# Shaping a nanobody around a tryptophan on a bacterial cupin

A tryptophan on one of the target's strands is the landmark of this binding site. Its broad indole ring offers a surface to pack against, and both the ring's NH and the residue's backbone can form hydrogen bonds. The target is a bacterial cupin type-2 domain-containing protein, and the binder is a nanobody of 118 residues.

Target sequence: MLSVESITSLLISNNGREPGARTNWHTHPKGQVLLVLEGEGWYQEKGKTAQAIKKGDVVNIPDNVEHWHGASADHGLVHVAISNYQGEENVTWLSPVTEEEYDSVH

Starting nanobody: QVQLVETGGGLVQAGGSLRLSCATSGFTYGIDVMGWYRQAPGKERELVASISRGGKANYADSVKGRFTISRDNAKNTISLEMNSLKPDDTAVYYCNIEDFNGWPSDNWGQGTQVTVSS

Predicted structure:
């Protein structure tokens, strides 16, 4: 559940992605909340087992945790993303998620 | 329509330097992150360097200390200064942008070829 009192600057987006699509590994200095609206996919923090996400799920991503998220191989994913800025910083872009890494989660 | 145009590639001897530039156009909103990727024949495209709107840079381990990314927010351009080039740096170099979620755009340019001879 997103808490309004923890937000100093708010950026909201609605993202629809095709099966197999995924972000790079990345971090958010002030965290991120994902609200899954349709489809299914994966969320993974570095060094942890991937977590399946589906319609109705809420993912609360802590400050500065390396992670990625994306659609499953078979279905698309539509989500809202809510982030706070730290100054002009919202995200740090890291390595692409490799095919091996992506394939390992299912 | 977002357009990305890479320039500055060429043929250079090992140990040499090149400076790449990326021009962007067609945006109606601010760009959070810009970056350089490269793709050698038969390999997947990999991230080389990225830079945030605030100027925070991140680099692939293979290029740290040799490459420097910079950004001009007024022009929405980025550059990649490449020093101490090695044959393994030979690739087509692409720039791209991404949103705050880490999703790269679908609008890849033609890229610019960098060839480093031994």
């Amino acid at each position: 559940m997103l808490s309004v009192e923890s937000i100093t600057s708010l950026l909201i987006s609605n993202n629809g992605r095709e099966p197999g699509a995924r972000t790079n590994w990345h971090t958010h200095p002030k965290g991120q909340v994902l609200l899954v609206l349709e489809g299914e996919g994966w969320y993974q923090e570095k060094g942890k087992t991937a977590q399946a996400i589906k319609k109705g799920d809420v993912v609360n991503i802590p400050d500065n945790v390396e992670h990625w998220h994306g659609a499953s191989a078979d279905h698309g994913l539509v989500h809202v993303a809510i982030s706070n800025y730290q100054g002009e910083e919202n995200v740090t872009w890291l390595s692409p998620v490799t095919e091996e890494e992506y394939d390992s989660v299912h | 329509q977002v357009q990305l145009v890479e320039t500055g590639g060429g043929l250079v001897q090992a140990g040499g330097s090149l400076r790449l530039s990326c021009a962007t156009s067609g945006f109606t909103y601010g760009i959070d992150v810009m970056g350089w990727y490269r793709q050698a024949p038969g390999k997947e495209r990999e991230l080389v360097a990225s830079i945030s709107r605030g100027g925070k840079a991140n680099y692939a381990d293979s290029v740290k200390g040799r490459f420097t990314i910079s950004r001009d927010n007024a022009k929405n351009t980025i550059s990649l200064e490449m020093n101490s080039l090695k044959p393994d740096d030979t690739a087509v170099y692409y720039c791209n942008i991404e949103d705050f979620n880490g999703w790269p755009s679908d609008n890849w340019g033609q890229g610019t070829q960098v060839t480093v001879s031994s």

All structures and outcomes here are computed predictions, not measurements, and real binding may differ. Residues are numbered sequentially along each chain, without an antibody numbering scheme.

The tryptophan is the target's Trp93. At the start, the binder surrounds it with Val33 from the first antigen-binding loop (CDR1), Tyr37 from the framework, Ser50 and Asn58 from CDR2, and Glu98 and Pro104 from CDR3. Elsewhere in CDR3, Phe100, Asn101 and Trp103 reach other parts of the target. Each step makes a replacement in the current lead, meaning the best design so far.

## 1. V33I

The V33I variant is predicted to bind less tightly than the current lead, here the starting design. Val33 in CDR1 rests against the target's Trp93. Isoleucine keeps the branched, hydrophobic character and adds just one carbon, yet the variant cannot be placed reliably on the target. Crowding in these surroundings is a possible cause, but there are no new contacts to confirm it. Valine stays.

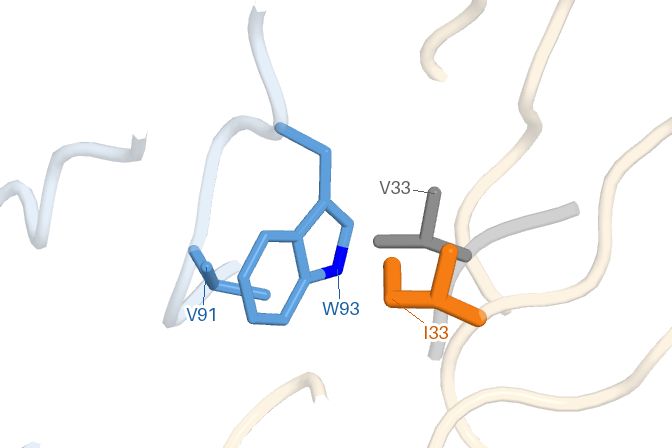
V33I, with the old side chain in gray, the new one in orange, and the target's Val91 and Trp93 in blue. Here and below, any dashes link polar atoms that lie close in one sampled model; the text counts only contacts that most of the models share.

## 2. V33E

For V33E, the computed binding is weaker than that of the current lead. A carboxylate replaces the hydrocarbon that lay against the target's Trp93, and no dependable binding arrangement emerges. A charge is costly to withdraw from water, so it plausibly suits this ring less well than valine does. The replacement is dropped.

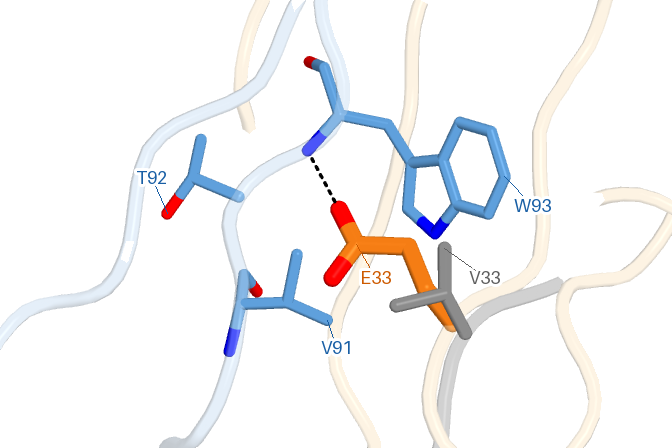
V33E beside the target's Val91, Thr92 and Trp93.

## 3. G55T

Under G55T, predicted binding is essentially unaffected. Gly55 in CDR2 only grazes the target's Glu89, and threonine does the same. The position appears to have room for a side chain but little for it to engage, and the current lead keeps its glycine.

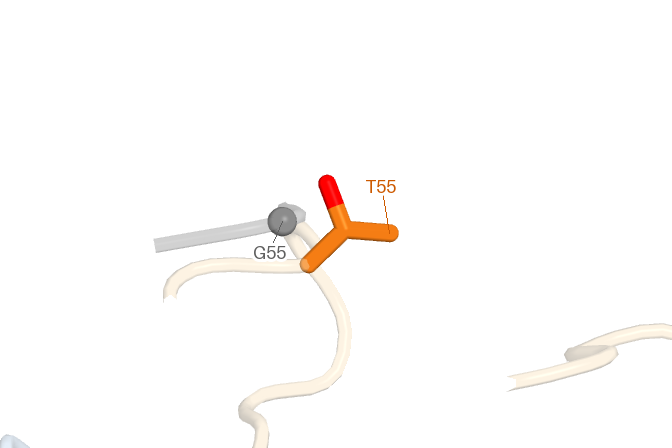
G55T, with no target residue near enough to be drawn.

## 4. G54Y

I'd call G54Y a loss for predicted binding. Gly54 in CDR2 lightly brushes the target's loop residues Glu88 and Glu89, whereas the tyrosine variant has no trustworthy placement. The ring may be too bulky, or the binder's turn may need the backbone angles that glycine adopts so easily. Glycine is retained.

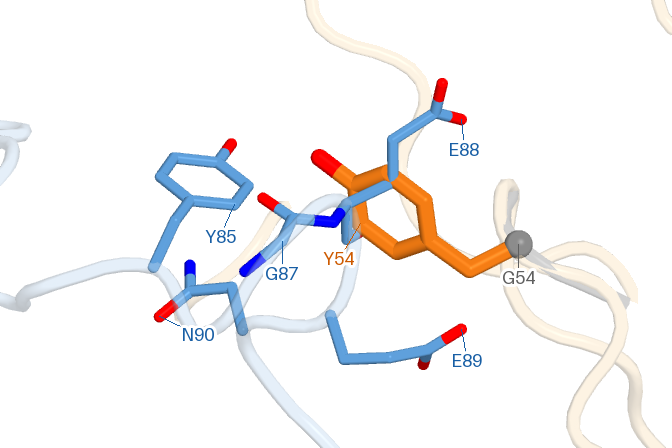
G54Y laid onto the earlier design's pose, with the target's Tyr85, Gly87, Glu88, Glu89 and Asn90.

## 5. N58A

N58A likely makes a poorer binder than the current lead, according to the prediction. Asn58 in CDR2 hydrogen-bonds to the backbone of the target's Trp93. Alanine's methyl group cannot do this, and the modelled complex becomes uncertain. Because a strand holds its backbone groups in fairly fixed directions, such a bond may help set the binder's position. Asparagine stays.

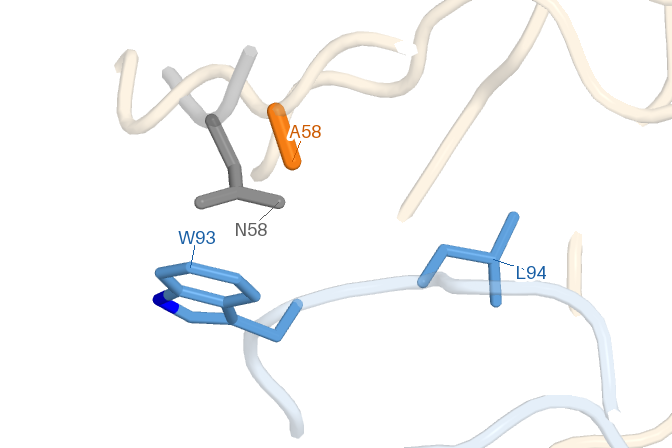
N58A near the target's Trp93 and Leu94.

## 6. S50D

The S50D variant is expected to bind less tightly than the current lead. Ser50 in CDR2 both touches the target's Trp93 and hydrogen-bonds to its backbone. With aspartate, the prediction settles on no convincing arrangement. Aspartate is larger, charged and normally unable to donate a side-chain hydrogen bond, and any of these differences could matter. It is not adopted.

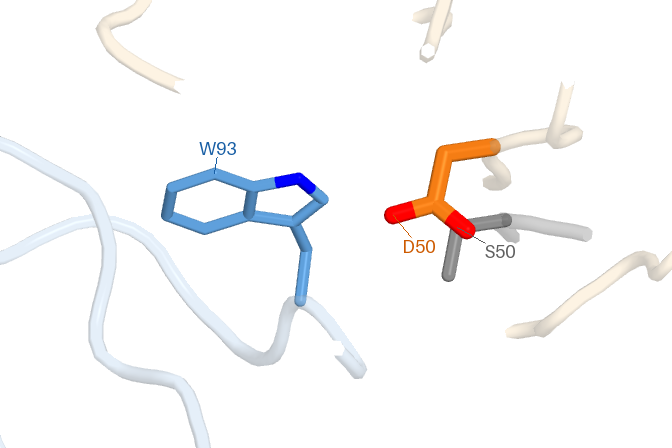
S50D next to the target's Trp93.

## 7. S50L

For S50L, modelled binding is weaker than that of the current lead. Leucine offers the target's Trp93 a hydrophobic surface in place of serine's hydroxyl, but its contacts cannot be read because the docking is unreliable. Since a charged and a nonpolar replacement both lose, limited space is a reasonable inference. The starting design remains the current lead.

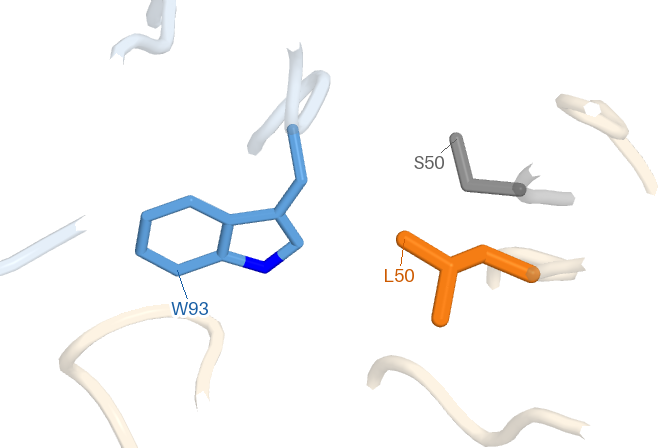
S50L next to the target's Trp93.

## 8. E98G

Under E98G, predicted binding is better. Glu98 in CDR3 lies against the target's Trp93 and hydrogen-bonds to it, while glycine hardly reaches it. In the variant, the backbone of the binder's Asp99 forms a hydrogen bond to Trp93, and the binder's Asp32 loses its bond to the target's Tyr85.

Removing a side chain can therefore help even when it makes a respectable contact. Perhaps burying the carboxylate costs more than its hydrogen bond repays, or glycine lets the loop settle more comfortably. E98G is carried forward as the current lead.

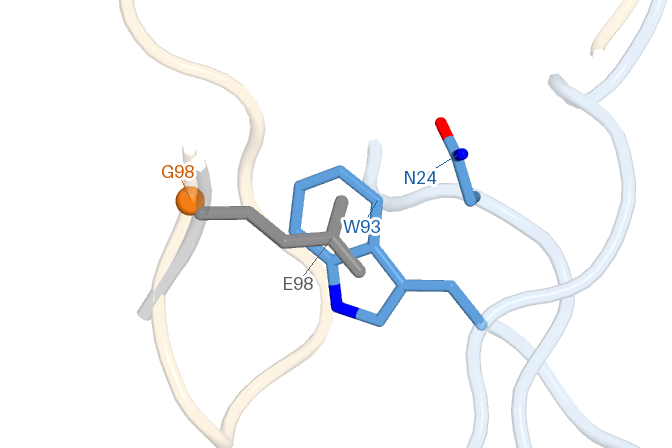
E98G with the target's Asn24 and Trp93.

## 9. V33Y

I'd call V33Y a setback for modelled binding. Tyrosine at this CDR1 position sits against the target's Trp93, as valine does, and finds no additional partner. Pairing aromatic rings sounds attractive, but it depends on geometry. Tyrosine may be too large or too rigid here, although the contacts alone do not explain the loss. It is discarded.

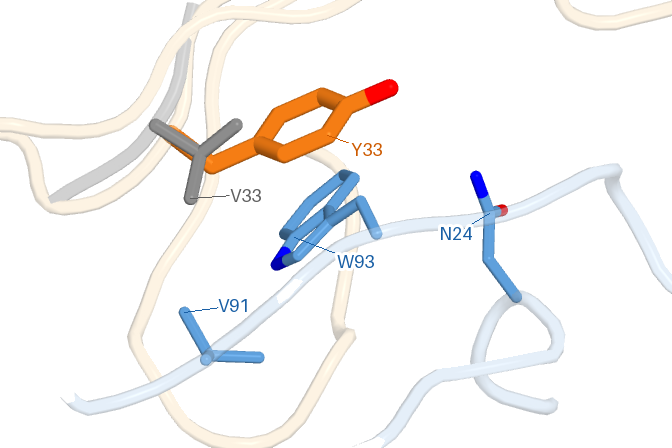
V33Y among the target's Asn24, Val91 and Trp93.

## 10. T28I

T28I gives a binder predicted to be on par with the current lead. Neither threonine nor isoleucine at this CDR1 position keeps up any contact with the target. The added hydrophobic surface presumably has nothing to bury itself against, and threonine stays.

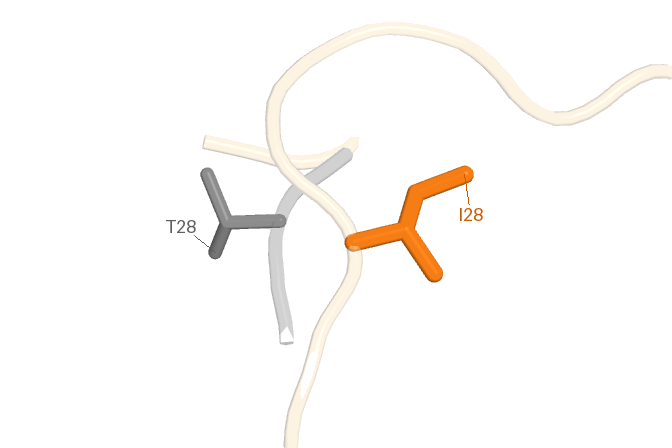
T28I, with no target residue close enough to appear.

## 11. D106R

The D106R variant is computed to bind about as tightly as the current lead. Asp106 in CDR3 has no consistent partner on the target. Arginine reaches the backbone of the target's Gly16 with a hydrogen bond, but brings its positive charge near the target's Arg17.

Elsewhere, the binder's Val33 and Phe100 gain contact with the target's Val91 and Asn90, respectively, while the binder's Asp99 loses its backbone bond to Trp93. Gains and costs may simply cancel. The replacement is not kept.

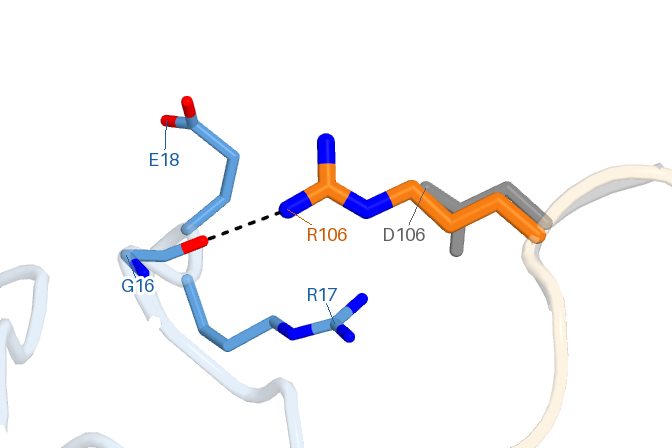
D106R near the target's Gly16, Arg17 and Glu18.

## 12. G102T

For G102T, expected binding is level with that of the current lead. Gly102 in CDR3 makes a backbone-to-backbone hydrogen bond with the target's Asn24. Threonine gives this up and only skims the target's Asn15, Arg17 and Trp93.

The binder's Asp32, Arg53 and Gly54 pick up contacts with the target's Asn90, Tyr85 and Glu89, respectively. Meanwhile, framework Tyr37 loses its contact with the target's Pro96, and framework Glu44 loses contacts with Thr98 and Glu99. This looks like an even trade between parts of the interface, and glycine remains.

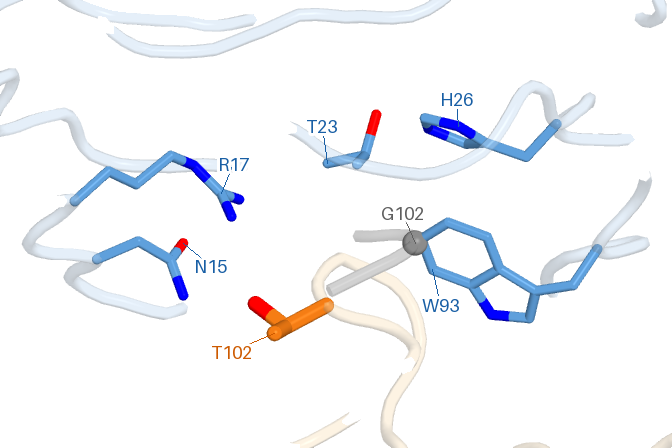
G102T with the target's Asn15, Arg17, Thr23, His26 and Trp93.

## 13. V33I

Under V33I, now made alongside Gly98, predicted binding is better. Where valine meets only the target's Trp93, isoleucine lies along Val91, Thr92 and Trp93. The binder's Asp32 regains its hydrogen bond to the target's Tyr85 and touches Asn90, and the binder's Ser50 gains packing against Trp93. The backbone bond from the binder's Asp99 to Trp93 is lost.

The same replacement loses in step 1, and the two backgrounds differ only by E98G. Removing glutamate may free the room that isoleucine needs beside the indole. A replacement's value thus depends on its neighbors. V33I/E98G becomes the current lead.

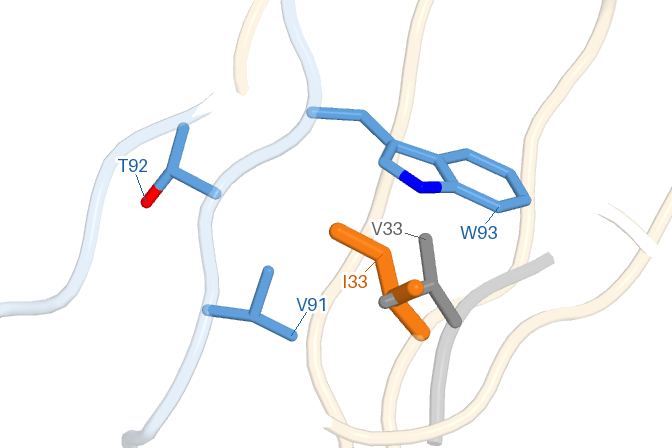
V33I beside the target's Val91, Thr92 and Trp93.

## 14. F100I

I'd call F100I neutral for predicted binding. Phe100 in CDR3 spreads over the target's Leu11, Ile12, Ser13, Ala81, Ser83 and Asn90. Isoleucine retains Leu11 and Asn90, and its backbone hydrogen-bonds to the target's Gln32. The binder's Arg53 also gains a salt bridge with the target's Glu88, and its Asn101 meets the target's His79.

Either these gains offset the lost packing, or the ring contributes less than its reach suggests. The current lead is unchanged.

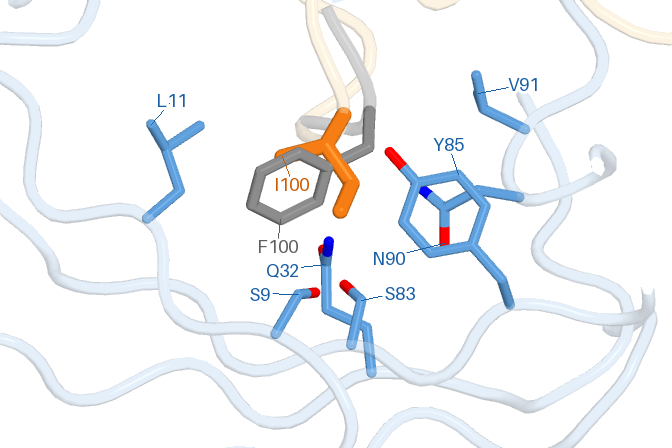
F100I amid target residues including Leu11, Gln32, Ser83 and Asn90.

## 15. G102S

G102S yields what is predicted to be a far poorer binder than the current lead. The backbone of Gly102 in CDR3 now hydrogen-bonds to the target's Asn24 and Trp93, whereas serine bonds to the target's Arg17. The binder's Asp99 and Asn101 gain backbone bonds to Trp93 and Arg17, respectively, and Asn101 touches the target's Ala81. In CDR1, Asp32 lets go of the target's Tyr85 and Asn90, and Ile33 loses Val91.

A shift in CDR3 may be disturbing the fit of CDR1. Still, the larger threonine is tolerated here before V33I, so bulk alone is an unlikely cause, and the contacts do not fully explain so large a drop. Glycine stays.

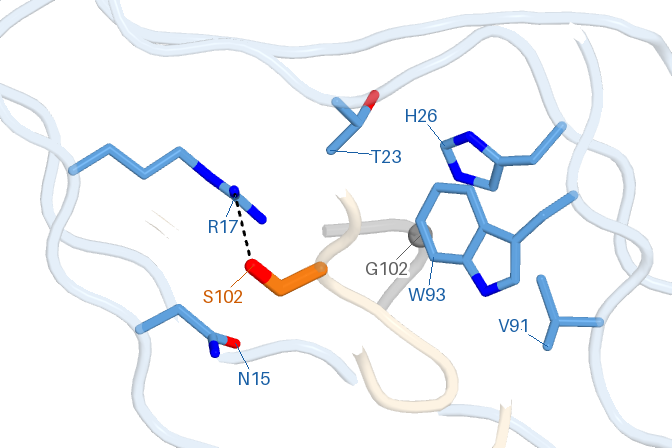
G102S with the target's Asn15, Arg17, Thr23, His26, Val91 and Trp93.

## 16. G54R

The G54R variant is modelled as binding less tightly than the current lead. Gly54 in CDR2 just reaches the target's Glu88 and Glu89, so a positive charge might seem a natural match. Arginine, however, leans on Glu88 without forming a salt bridge, and the binder's Asp32 loses its hold on the target's Tyr85 and Asn90. Taken with the tyrosine result, this suggests that the turn needs a small or flexible residue. Glycine is kept.

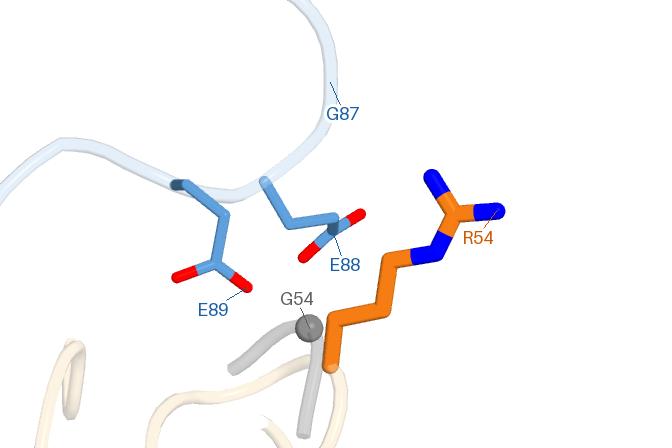
G54R near the target's Gly87, Glu88 and Glu89.

## 17. F100G

For F100G, predicted binding is stronger than that of the current lead. The broad packing of Phe100 in CDR3 gives way to glancing contact with the target's His28, Ser83, Asn90 and Val91. The binder's Asp32 gains packing against the target's Tyr85. Backbone hydrogen bonds are lost from the binder's Asn101 to the target's His26, and from its Gly102 to the target's Asn24 and Trp93.

These changes are mostly losses and do not account for the improvement. Glycine may relieve a strain in the loop that both phenylalanine and isoleucine impose. F100G is carried forward.

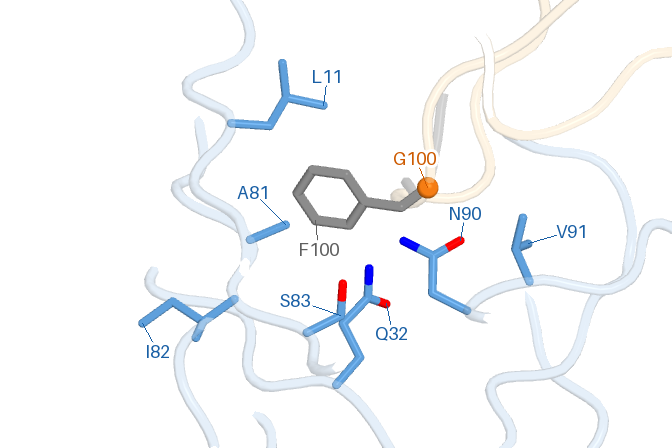
F100G amid target residues including Leu11, Gln32, Ser83, Asn90 and Val91.

## The resulting design and the target's preferences

The best design overall is V33I/E98G/F100G. It is predicted to bind far better than the starting nanobody, and its interface is modelled with moderate confidence.

Final nanobody: QVQLVETGGGLVQAGGSLRLSCATSGFTYGIDIMGWYRQAPGKERELVASISRGGKANYADSVKGRFTISRDNAKNTISLEMNSLKPDDTAVYYCNIGDGNGWPSDNWGQGTQVTVSS

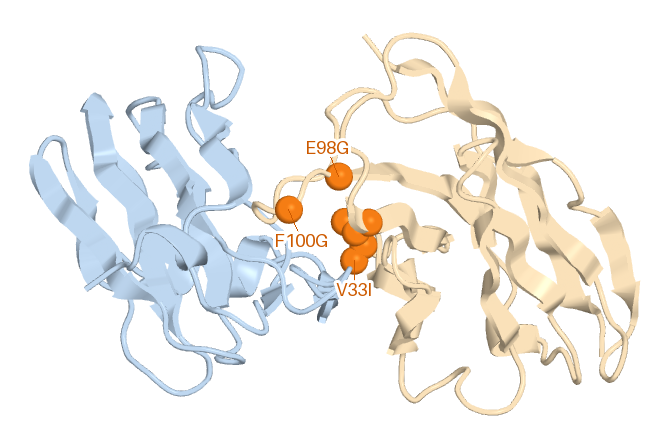
The whole final complex, with the target in pale blue, the binder in pale orange, and V33I/E98G/F100G marked by orange spheres.

The predictions favor a close but uncrowded fit around the target's Trp93, supplied by the binder's Ile33, Tyr37, Leu47, Ser50 and Pro104. Position 33 does best with isoleucine, a medium-sized aliphatic residue, once glycine has replaced Glu98. Position 50 favors the small serine, and position 58 an asparagine that can hydrogen-bond to the target's backbone.

In CDR3, the predictions favor glycine at 98, 100 and 102, leaving the side-chain contacts to their neighbors. The binder's Asn101 bonds to the target's Gln32 and touches Leu11 and Ala81. Its Trp103 nestles among the target's Arg17, Ala21, Arg22, Thr23, His69 and Gly70 and bonds to His79. Further hydrogen bonds run from binder to target: Asp32 to Tyr85 and Asn90, Tyr37 to Asn24, Ser52 to Glu89, and Glu44 to the backbone of Glu99. These contact residues are never replaced, so their importance is inferred from the structure alone.

The predictions argue against glutamate or tyrosine at binder position 33, aspartate or leucine at 50, large side chains at 54, alanine at 58, and especially serine at 102. The replacements tried at 28, 55 and 106 make little difference. Overall, they favor modest packing against the tryptophan, a preserved hydrogen bond to its backbone, and less bulk in CDR3.